The target is a Toprim domain-containing protein from Halomonadaceae, and the sequence shown may be one domain of it. Toprim domains are best known from topoisomerases and primases, enzymes that work on DNA or RNA. Structures and verdicts alike are computed here, not measured, so whether any of these designs really binds is unknown.

Target sequence: MAEQRKAPVPNGERAPINSVPDEYISPYLRRKAIPLASLRAATSARIQIRGEVLFRELVDAAGDHRGWERIWPDGTKKTAYGSTVRATFTPFGFRTGPDVLRLRGTLIVCAGLADGFRINEATGWPVACGVGEPGLKALADCLFTCAPHVDLLVAADADEAGIRAAKATGRRWVVPGEVSHAA

The modelled site is mixed in character. Its center is the target stretch from R118 to W125, which offers exposed backbone, the acid E121 and the broad aromatic face of W125. To one side lie T106 and L153 on strands, and beyond them a greasy loop from V174 to V179. Charged residues ring the site: K32, D115, R118, D151 and R172.

The binder is a minibinder of 69 residues, and the first baseline is this starting design.

Starting design: MSLKERIKRADKFLDRSKESGEEKHEFLLIILIMLAKGYSIEQIEKVAKNMKHKDLWQKALKEVKKVKK

Here is the predicted structure of the unmutated complex.
Amino acid sequence: MAEQRKAPVPNGERAPINSVPDEYISPYLRRKAIPLASLRAATSARIQIRGEVLFRELVDAAGDHRGWERIWPDGTKKTAYGSTVRATFTPFGFRTGPDVLRLRGTLIVCAGLADGFRINEATGWPVACGVGEPGLKALADCLFTCAPHVDLLVAADADEAGIRAAKATGRRWVVPGEVSHAA
Amino acid sequence: MSLKERIKRADKFLDRSKESGEEKHEFLLIILIMLAKGYSIEQIEKVAKNMKHKDLWQKALKEVKKVKK
């Protein structure tokens, strides 16, 4: 009963979001063993936590803000109201904006935030991490138009929906356990 | 970045991925990406045999050989 007289919000002494203690993190990131600081360092896009929900910024090839994907503790993912899904992504290991026209070499396109971070962390190749597997074709097409000299490789999940989405891109693709032949 | 550096990065990734229930899945994907970018299984094997997680590399590359056919 004593705590009832005290608003649960009076801990205005809570650390700012960008200095959150270890126990105040996304359960999604904890389960994936992804440190928030490492994720934030790996991308120029914004990464925010509100409550237990992880927000990852979606930008377009020009680097303009287009929205957010929200990721709940149970792994549920939904874009925030007003977000543009088509051809938007979180970039790992490359710069958006005018310099995209001059990109050369490998560019990985994937749909899952954890996969995008982990692929870049483990390999050093740049990754454009889009929203959901159905959007992989539109994203790959847009990035190839913006950067026609890149060697695009689509990385998708090994389930039927993922393989179908990867094949639909018409690009070279990989999933765990299978690699495309020539596109 | 050299293949040795990429394999060292991937090997270090395995230190942390043990905390995830999906580390095998993602590790196979990482190897397949290396192959798709032009490294051979033999090149990867030569470097990976000196890595901390060499037994995991060996298992994963055996699985990948089944796929490369």

Its helices 1 and 2 do most of the work. Helix 1 lays R6, R9, A10, F13 and R16 along the target's 118–125 stretch, while helix 2 brings E22 through K37 across R118, W125, L153 and the valine-rich loop. Each problem below changes the current baseline, and a design replaces it only if it is predicted to bind better.

Problem: R9 sits in the middle of helix 1. Take the mutation R9→K, which keeps the positive charge. Is this variant a poorer predicted binder than the baseline?

Solution: Yes, a poorer binder, by prediction. In the baseline, the R9 side chain hydrogen-bonds to the target's backbone at N120 and E121 and lies against E121, A122, T123 and G124. With K9 the model no longer settles on a trustworthy placement, so no new contacts can be read. A likely reason is that lysine's single amine cannot replace arginine's larger hydrogen-bonding group. The baseline stays.

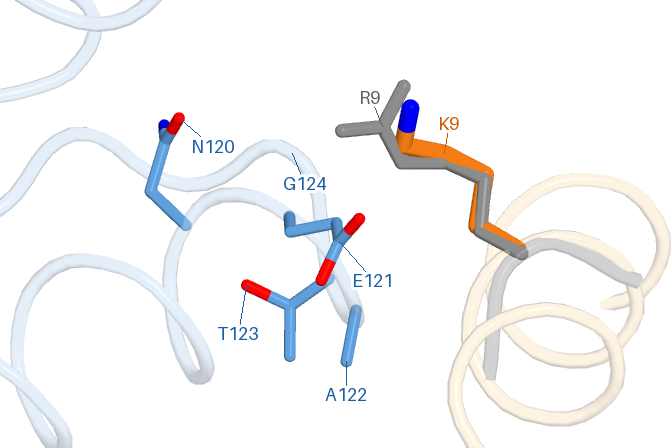
Close-up of R9→K beside target residues N120, E121, A122, T123 and G124, with the old side chain gray, the new one orange and the target blue. In every panel, a dashed line is a polar contact in that particular model; only those that persist from model to model count as bonds in the text.

Problem: I33 is on helix 2, facing the target. Give a predicted verdict on I33→F: tighter, looser, or same?

Solution: Looser, the model says. I33 nestles among the target's I119, W125, L153 and V174, an almost entirely greasy setting. Phenylalanine is greasy too, yet the predicted complex loses its definition. Polarity is therefore unlikely to be the issue; the ring's extra bulk may be. The baseline is unchanged.

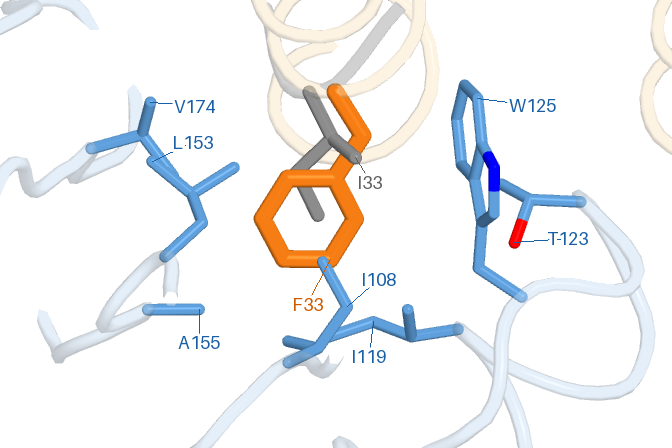
Close-up of I33→F, laid onto the earlier design's pose, near target residues I108, I119, W125, L153 and V174.

Problem: Return to position 9, now with a greasy side chain: R9→I. Is this variant worth synthesizing if the goal is a tighter predicted interface?

Solution: No, it is predicted to be a poorer binder. Isoleucine can cover some surface, but it cannot form the side-chain hydrogen bonds that R9 makes to the backbone of N120 and E121. The model again fails to place the binder with confidence. Losing those bonds is a reasonable explanation, and it fits the lysine result as well. The baseline holds.

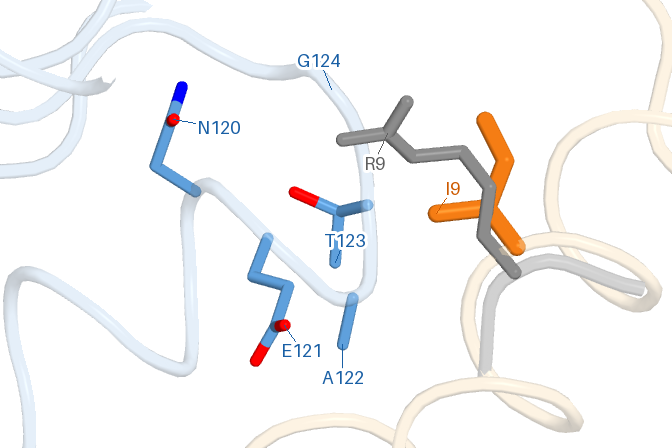
Close-up of R9→I beside target residues N120, E121, A122, T123 and G124.

Problem: R16 lies two turns further along helix 1. The mutation is R16→M, which trades a charged side chain for a neutral one. Is the variant a poorer predicted binder than the baseline?

Solution: Yes, a poorer binder as modelled. R16 forms a salt bridge with the target's E121 and rests on P35. Methionine could still touch the proline, but it has no charge to offer the acid, which may be why the predicted pose becomes uncertain. The baseline remains.

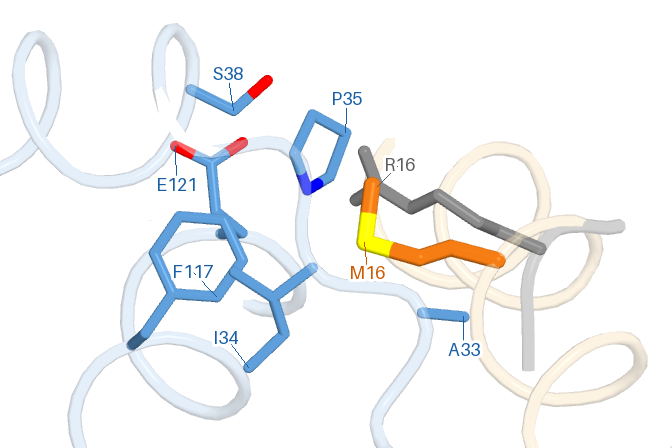
Close-up of R16→M near target residues A33, P35, F117 and E121.

Problem: Now combine two mutations already seen singly, R9→K and I33→F. What is the predicted verdict: tighter, looser, or same?

Solution: Looser, by prediction. Each mutation is predicted to weaken binding alone, and neither rescues the other. The pair puts at risk both the polar grip on the backbone of N120 and E121 and the greasy contact with I119, W125, L153 and V174, and no dependable pose emerges. The baseline is kept.

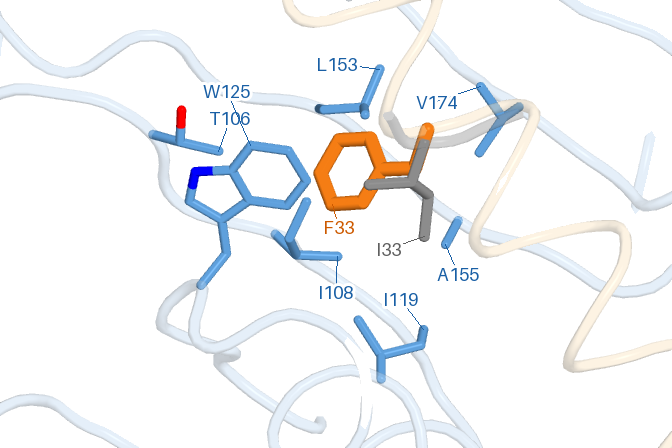
Close-up of I33→F from the double mutant, laid onto the earlier design's pose, near target residues I108, I119, W125, L153 and V174.

Problem: Two neighbors on helix 1 change character together: R9→F and F13→K. Is the variant worth synthesizing if the goal is a tighter predicted interface?

Solution: No, the model expects a poorer binder. R9 gives up its hydrogen bonds to the target's backbone, as in the other changes at that position. F13, which rests on R118 and A122, becomes a lysine, and that puts a positive charge near the positive R118. Both changes look unfavorable, but the pair cannot show how much each contributes. The interface is no longer predicted reliably, and the baseline stays.

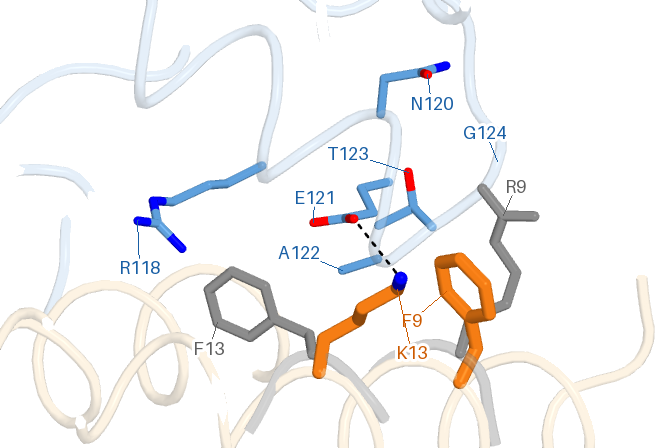
Close-up of R9→F and F13→K near target residues R118, N120, E121, A122 and T123.

Problem: R6 is near the start of helix 1. The mutation R6→F replaces it with an aromatic ring. Is the variant a poorer predicted binder than the baseline?

Solution: Yes, a poorer binder in the model. R6 does two jobs: its side chain hydrogen-bonds to the backbone of T123, and it lies against W125. A phenylalanine might suit the tryptophan but cannot make the hydrogen bond, a plausible cause of the loss of a clear pose. The baseline does not move.

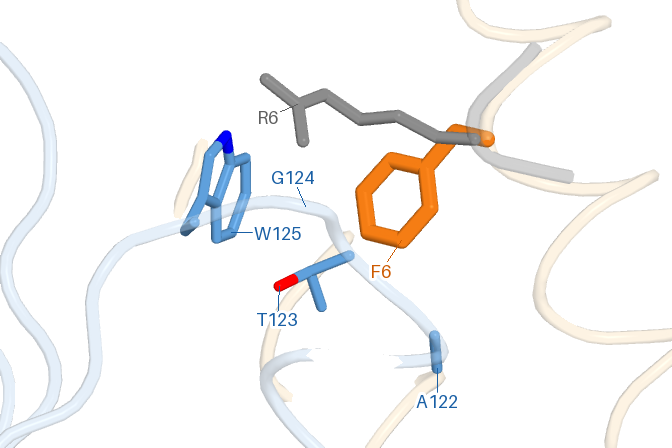
Close-up of R6→F near target residues A122, T123, G124 and W125.

Problem: Consider R6→Y together with K37→L, at the far end of helix 2. Predicted verdict: tighter, looser, or same?

Solution: Looser, according to the prediction. K37 hydrogen-bonds to T106, forms a salt bridge with D151 and covers part of W125, though it also sits close to the like-charged R172. Leucine can do none of the polar work. Position 6, meanwhile, loses the arginine that reaches T123 and W125. With no confident placement and two changes at once, the blame cannot be divided. The baseline stands.

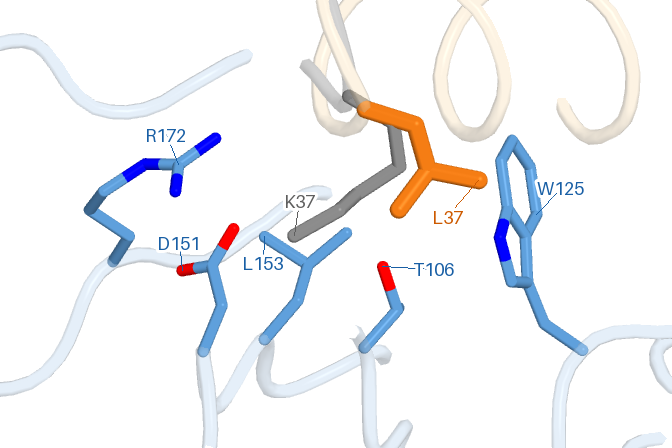
Close-up of K37→L, laid onto the earlier design's pose, near target residues T106, W125, D151, L153 and R172.

Problem: E26 is in the first half of helix 2, close to both an acid and a base on the target. The mutation is E26→L. Is the variant worth synthesizing if the goal is a tighter predicted interface?

Solution: Yes, likely worth it: the predicted gain is large. E26 has a salt bridge with R118 but also sits near D115, which carries the same negative charge. L26 gives up the salt bridge, keeps its packing against R118 and removes the like charge beside D115, a probable source of the benefit. Nearby, H25 gains a hydrogen bond to D115 and F13 reaches F117. R16 loses its salt bridge with E121, so the predicted gain does not depend on that bond. E26→L is carried forward, and this design is the new baseline.

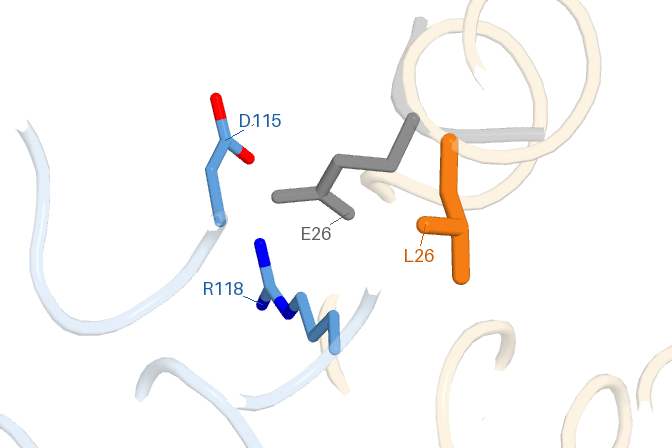
Close-up of E26→L near target residues D115 and R118.

Problem: On the L26 baseline, two familiar positions change together: R9→V and I33→M. Is the variant a poorer predicted binder?

Solution: Yes, and by a large predicted margin. Valine cannot make R9's hydrogen bonds to the backbone of N120 and E121. Methionine replaces an isoleucine that now touches I108 as well as I119, W125 and L153. The model finds no reliable pose, and the two effects cannot be separated. The baseline is still the L26 design.

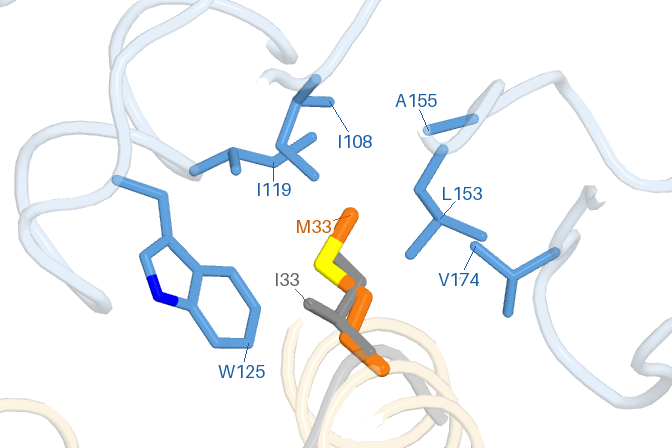
Close-up of I33→M near target residues I108, I119, W125, L153 and V174.

Problem: Position 6 returns with a gentler change, R6→K. What is the predicted verdict: tighter, looser, or same?

Solution: Looser, by prediction, though this time the pose survives. K6 still hydrogen-bonds to the backbone of T123 and still lies against W125. Elsewhere, R16 regains its salt bridge with E121, while R9 loses touch with T123 and F13 with F117 and E121. The direct contacts do not explain the result; they show only that keeping them is not enough. The baseline is unchanged.

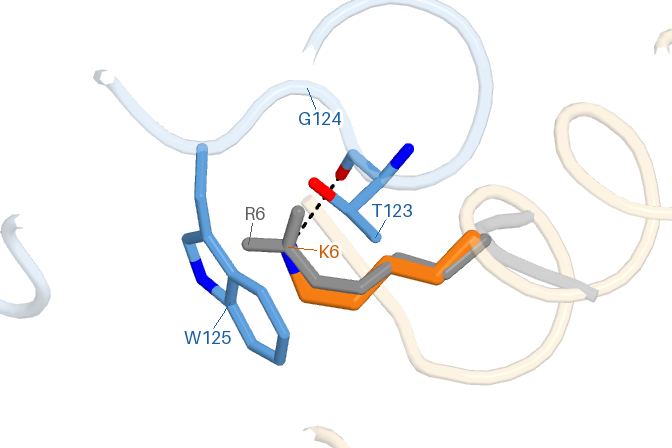
Close-up of R6→K near target residues T123, G124 and W125.

Problem: Helix 2 takes two polar replacements, H25→S and I30→N. Is the variant worth synthesizing if the goal is a tighter predicted interface?

Solution: No, it is predicted to be a much poorer binder. H25 hydrogen-bonds to D115 and covers P176, and serine is far smaller. I30 packs against A122 and T123, where asparagine brings polarity in place of a greasy surface. Either loss could matter, and the pair does not show which dominates. The predicted complex loses its definition, and the baseline stays.

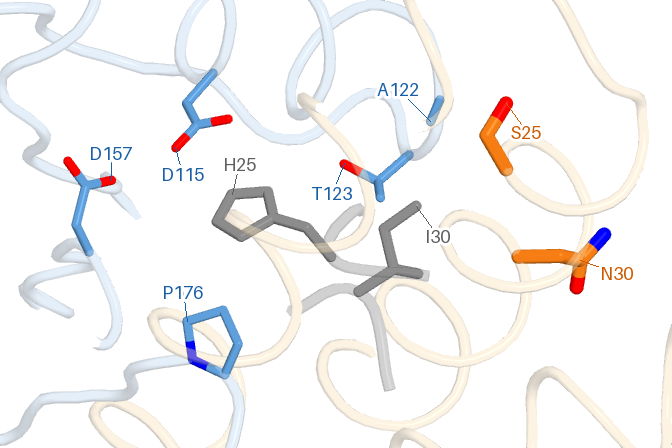
Close-up of H25→S and I30→N, laid onto the earlier design's pose, near target residues D115, A122, T123 and P176.

Problem: Position 37 is tested again, this time alone, with K37→N. Is the variant a poorer predicted binder than the baseline?

Solution: No, it is a better binder, by a large predicted margin. N37 keeps the hydrogen bond to T106 and the packing on T106 and W125, and gives up only the salt bridge with D151. A neutral side chain also avoids placing positive charge near R172, which may help, but the contacts do not fully account for the size of the gain. R9 and F13 lose the same contacts here as with R6→K, so those shifts do not decide the outcome. K37→N joins E26→L in the new baseline.

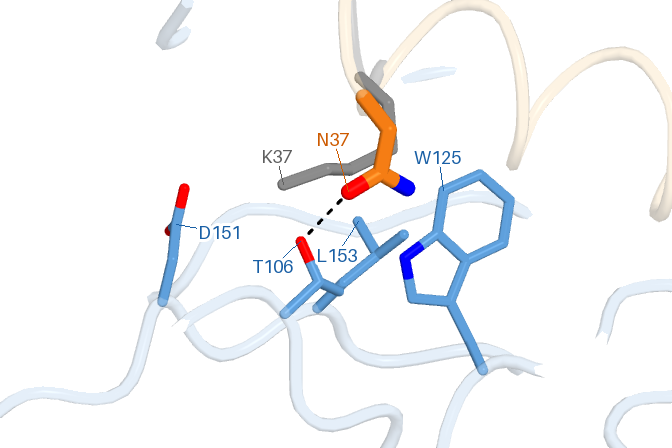
Close-up of K37→N near target residues T106, W125, D151 and L153.

Problem: E22 opens the target-facing side of helix 2. The mutation is E22→I. Predicted verdict: tighter, looser, or same?

Solution: Same, as far as the model can tell. E22 forms salt bridges with K32 and R118; I22 has no lasting contact with the target, though F13 gains one with E121. Those salt bridges apparently add little to the predicted binding. With no gain, the baseline keeps E22.

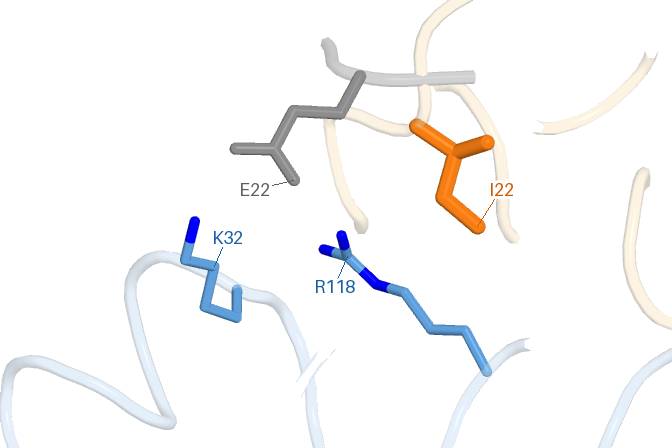
Close-up of E22→I near target residues K32 and R118.

Problem: L28, on helix 2, has no steady contact with the target. Is L28→S worth synthesizing if the goal is a tighter predicted interface?

Solution: Probably not; predicted binding looks unchanged. S28 grazes P176 and G177, and little else is different. Replacing a side chain with no steady contact at the interface appears to cost nothing and gain nothing here. The baseline stays, with L28 in place.

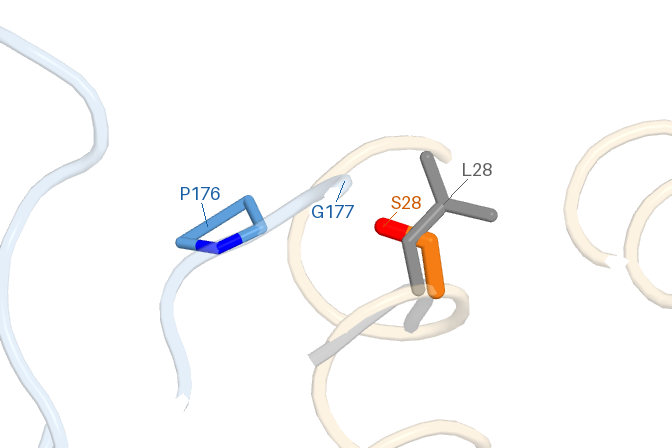
Close-up of L28→S near target residues P176 and G177.

Problem: Now L28→S is paired with L32→A, one turn along the same helix. Is the variant a poorer predicted binder than the baseline?

Solution: No, it is a better binder, by a clear predicted margin. S28 now packs on P176, and its backbone forms a hydrogen bond with that of G177. A32 keeps L32's contact with V174 but drops the one with G177. The smaller side chains may let the helix sit closer to this loop. Since L28→S alone changes nothing, the gain needs L32→A, but whether L32→A suffices by itself is untested. Both mutations enter the new baseline.

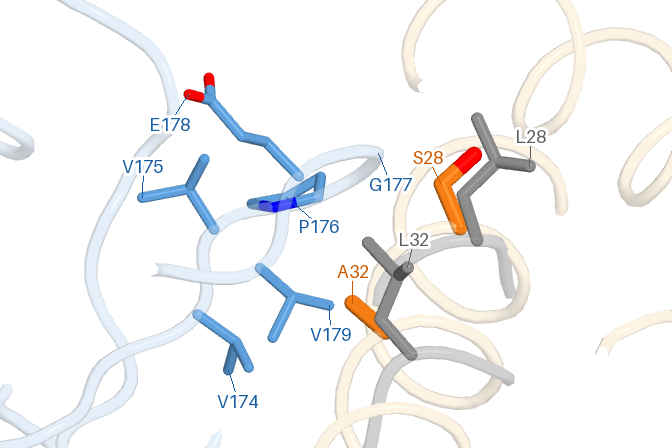
Close-up of L28→S and L32→A near target residues V174, V175, P176, G177 and V179.

Problem: F13 gains a hydroxyl group in the mutation F13→Y. What is the predicted verdict: tighter, looser, or same?

Solution: Same, by prediction. Y13 touches exactly what F13 touches: F117, R118, E121 and A122. The aromatic ring is preserved, and the added hydroxyl brings no new contact in the model. The baseline keeps F13.

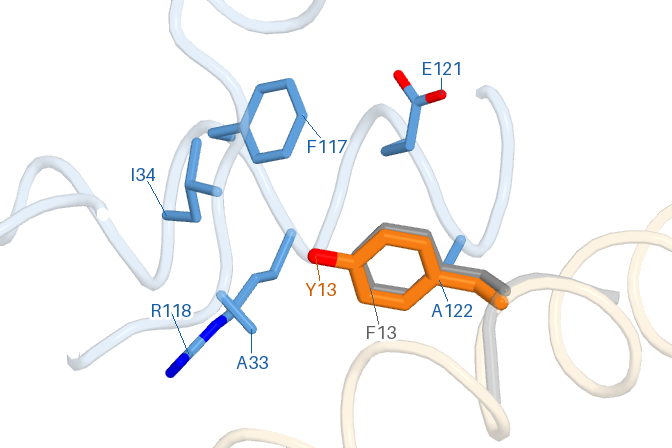
Close-up of F13→Y near target residues F117, R118, E121 and A122.

The best design overall therefore carries E26→L, K37→N, L28→S and L32→A, and its predicted binding is far better than that of the starting design.

Best design: MSLKERIKRADKFLDRSKESGEEKHLFSLIIAIMLANGYSIEQIEKVAKNMKHKDLWQKALKEVKKVKK

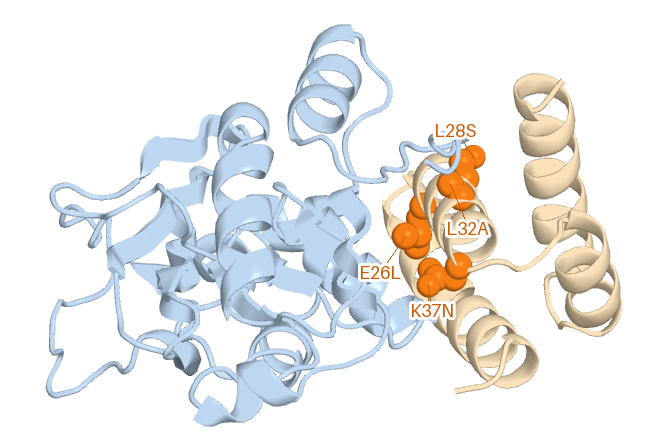
The whole complex, with the target pale blue, the binder pale orange and the side chains that differ from the starting design shown as orange spheres.

What does this target want from a binder? The predictions favor arginine at binder positions 6 and 9, where its side chain reaches the exposed backbone from N120 to T123. Every replacement tried there is predicted to be worse, alone or in company, and even a lysine at position 6 that keeps the contacts falls short. Arginine is also preferred over methionine at 16, although its salt bridge with E121 comes and goes among the better designs.

Position 13 suits an aromatic ring, with phenylalanine and tyrosine predicted equivalent; lysine there was tried only alongside a harmful change at 9. Position 33 favors isoleucine against I108, I119, W125 and L153: phenylalanine is predicted worse alone, and methionine fails in a pair. H25 and I30 appear worth keeping, but they were changed only together, so that advice is tentative.

Near D115 and R118, the predictions favor a greasy leucine at 26 over an acid. At 37 they favor a neutral, polar asparagine that holds T106 and W125; leucine there was tried only in company with a change at 6. Beside the loop from V174 to G177, small residues at 28 and 32 work as a pair. Position 22 tolerates either a charge or a greasy side chain.

What to avoid, on these predictions, is an acid facing D115, the loss of the arginines that grip the target's backbone, and the assumption that any greasy side chain will do in a greasy pocket. A salt bridge is no guarantee either: two of the predicted gains come with one given up at the very position that changes.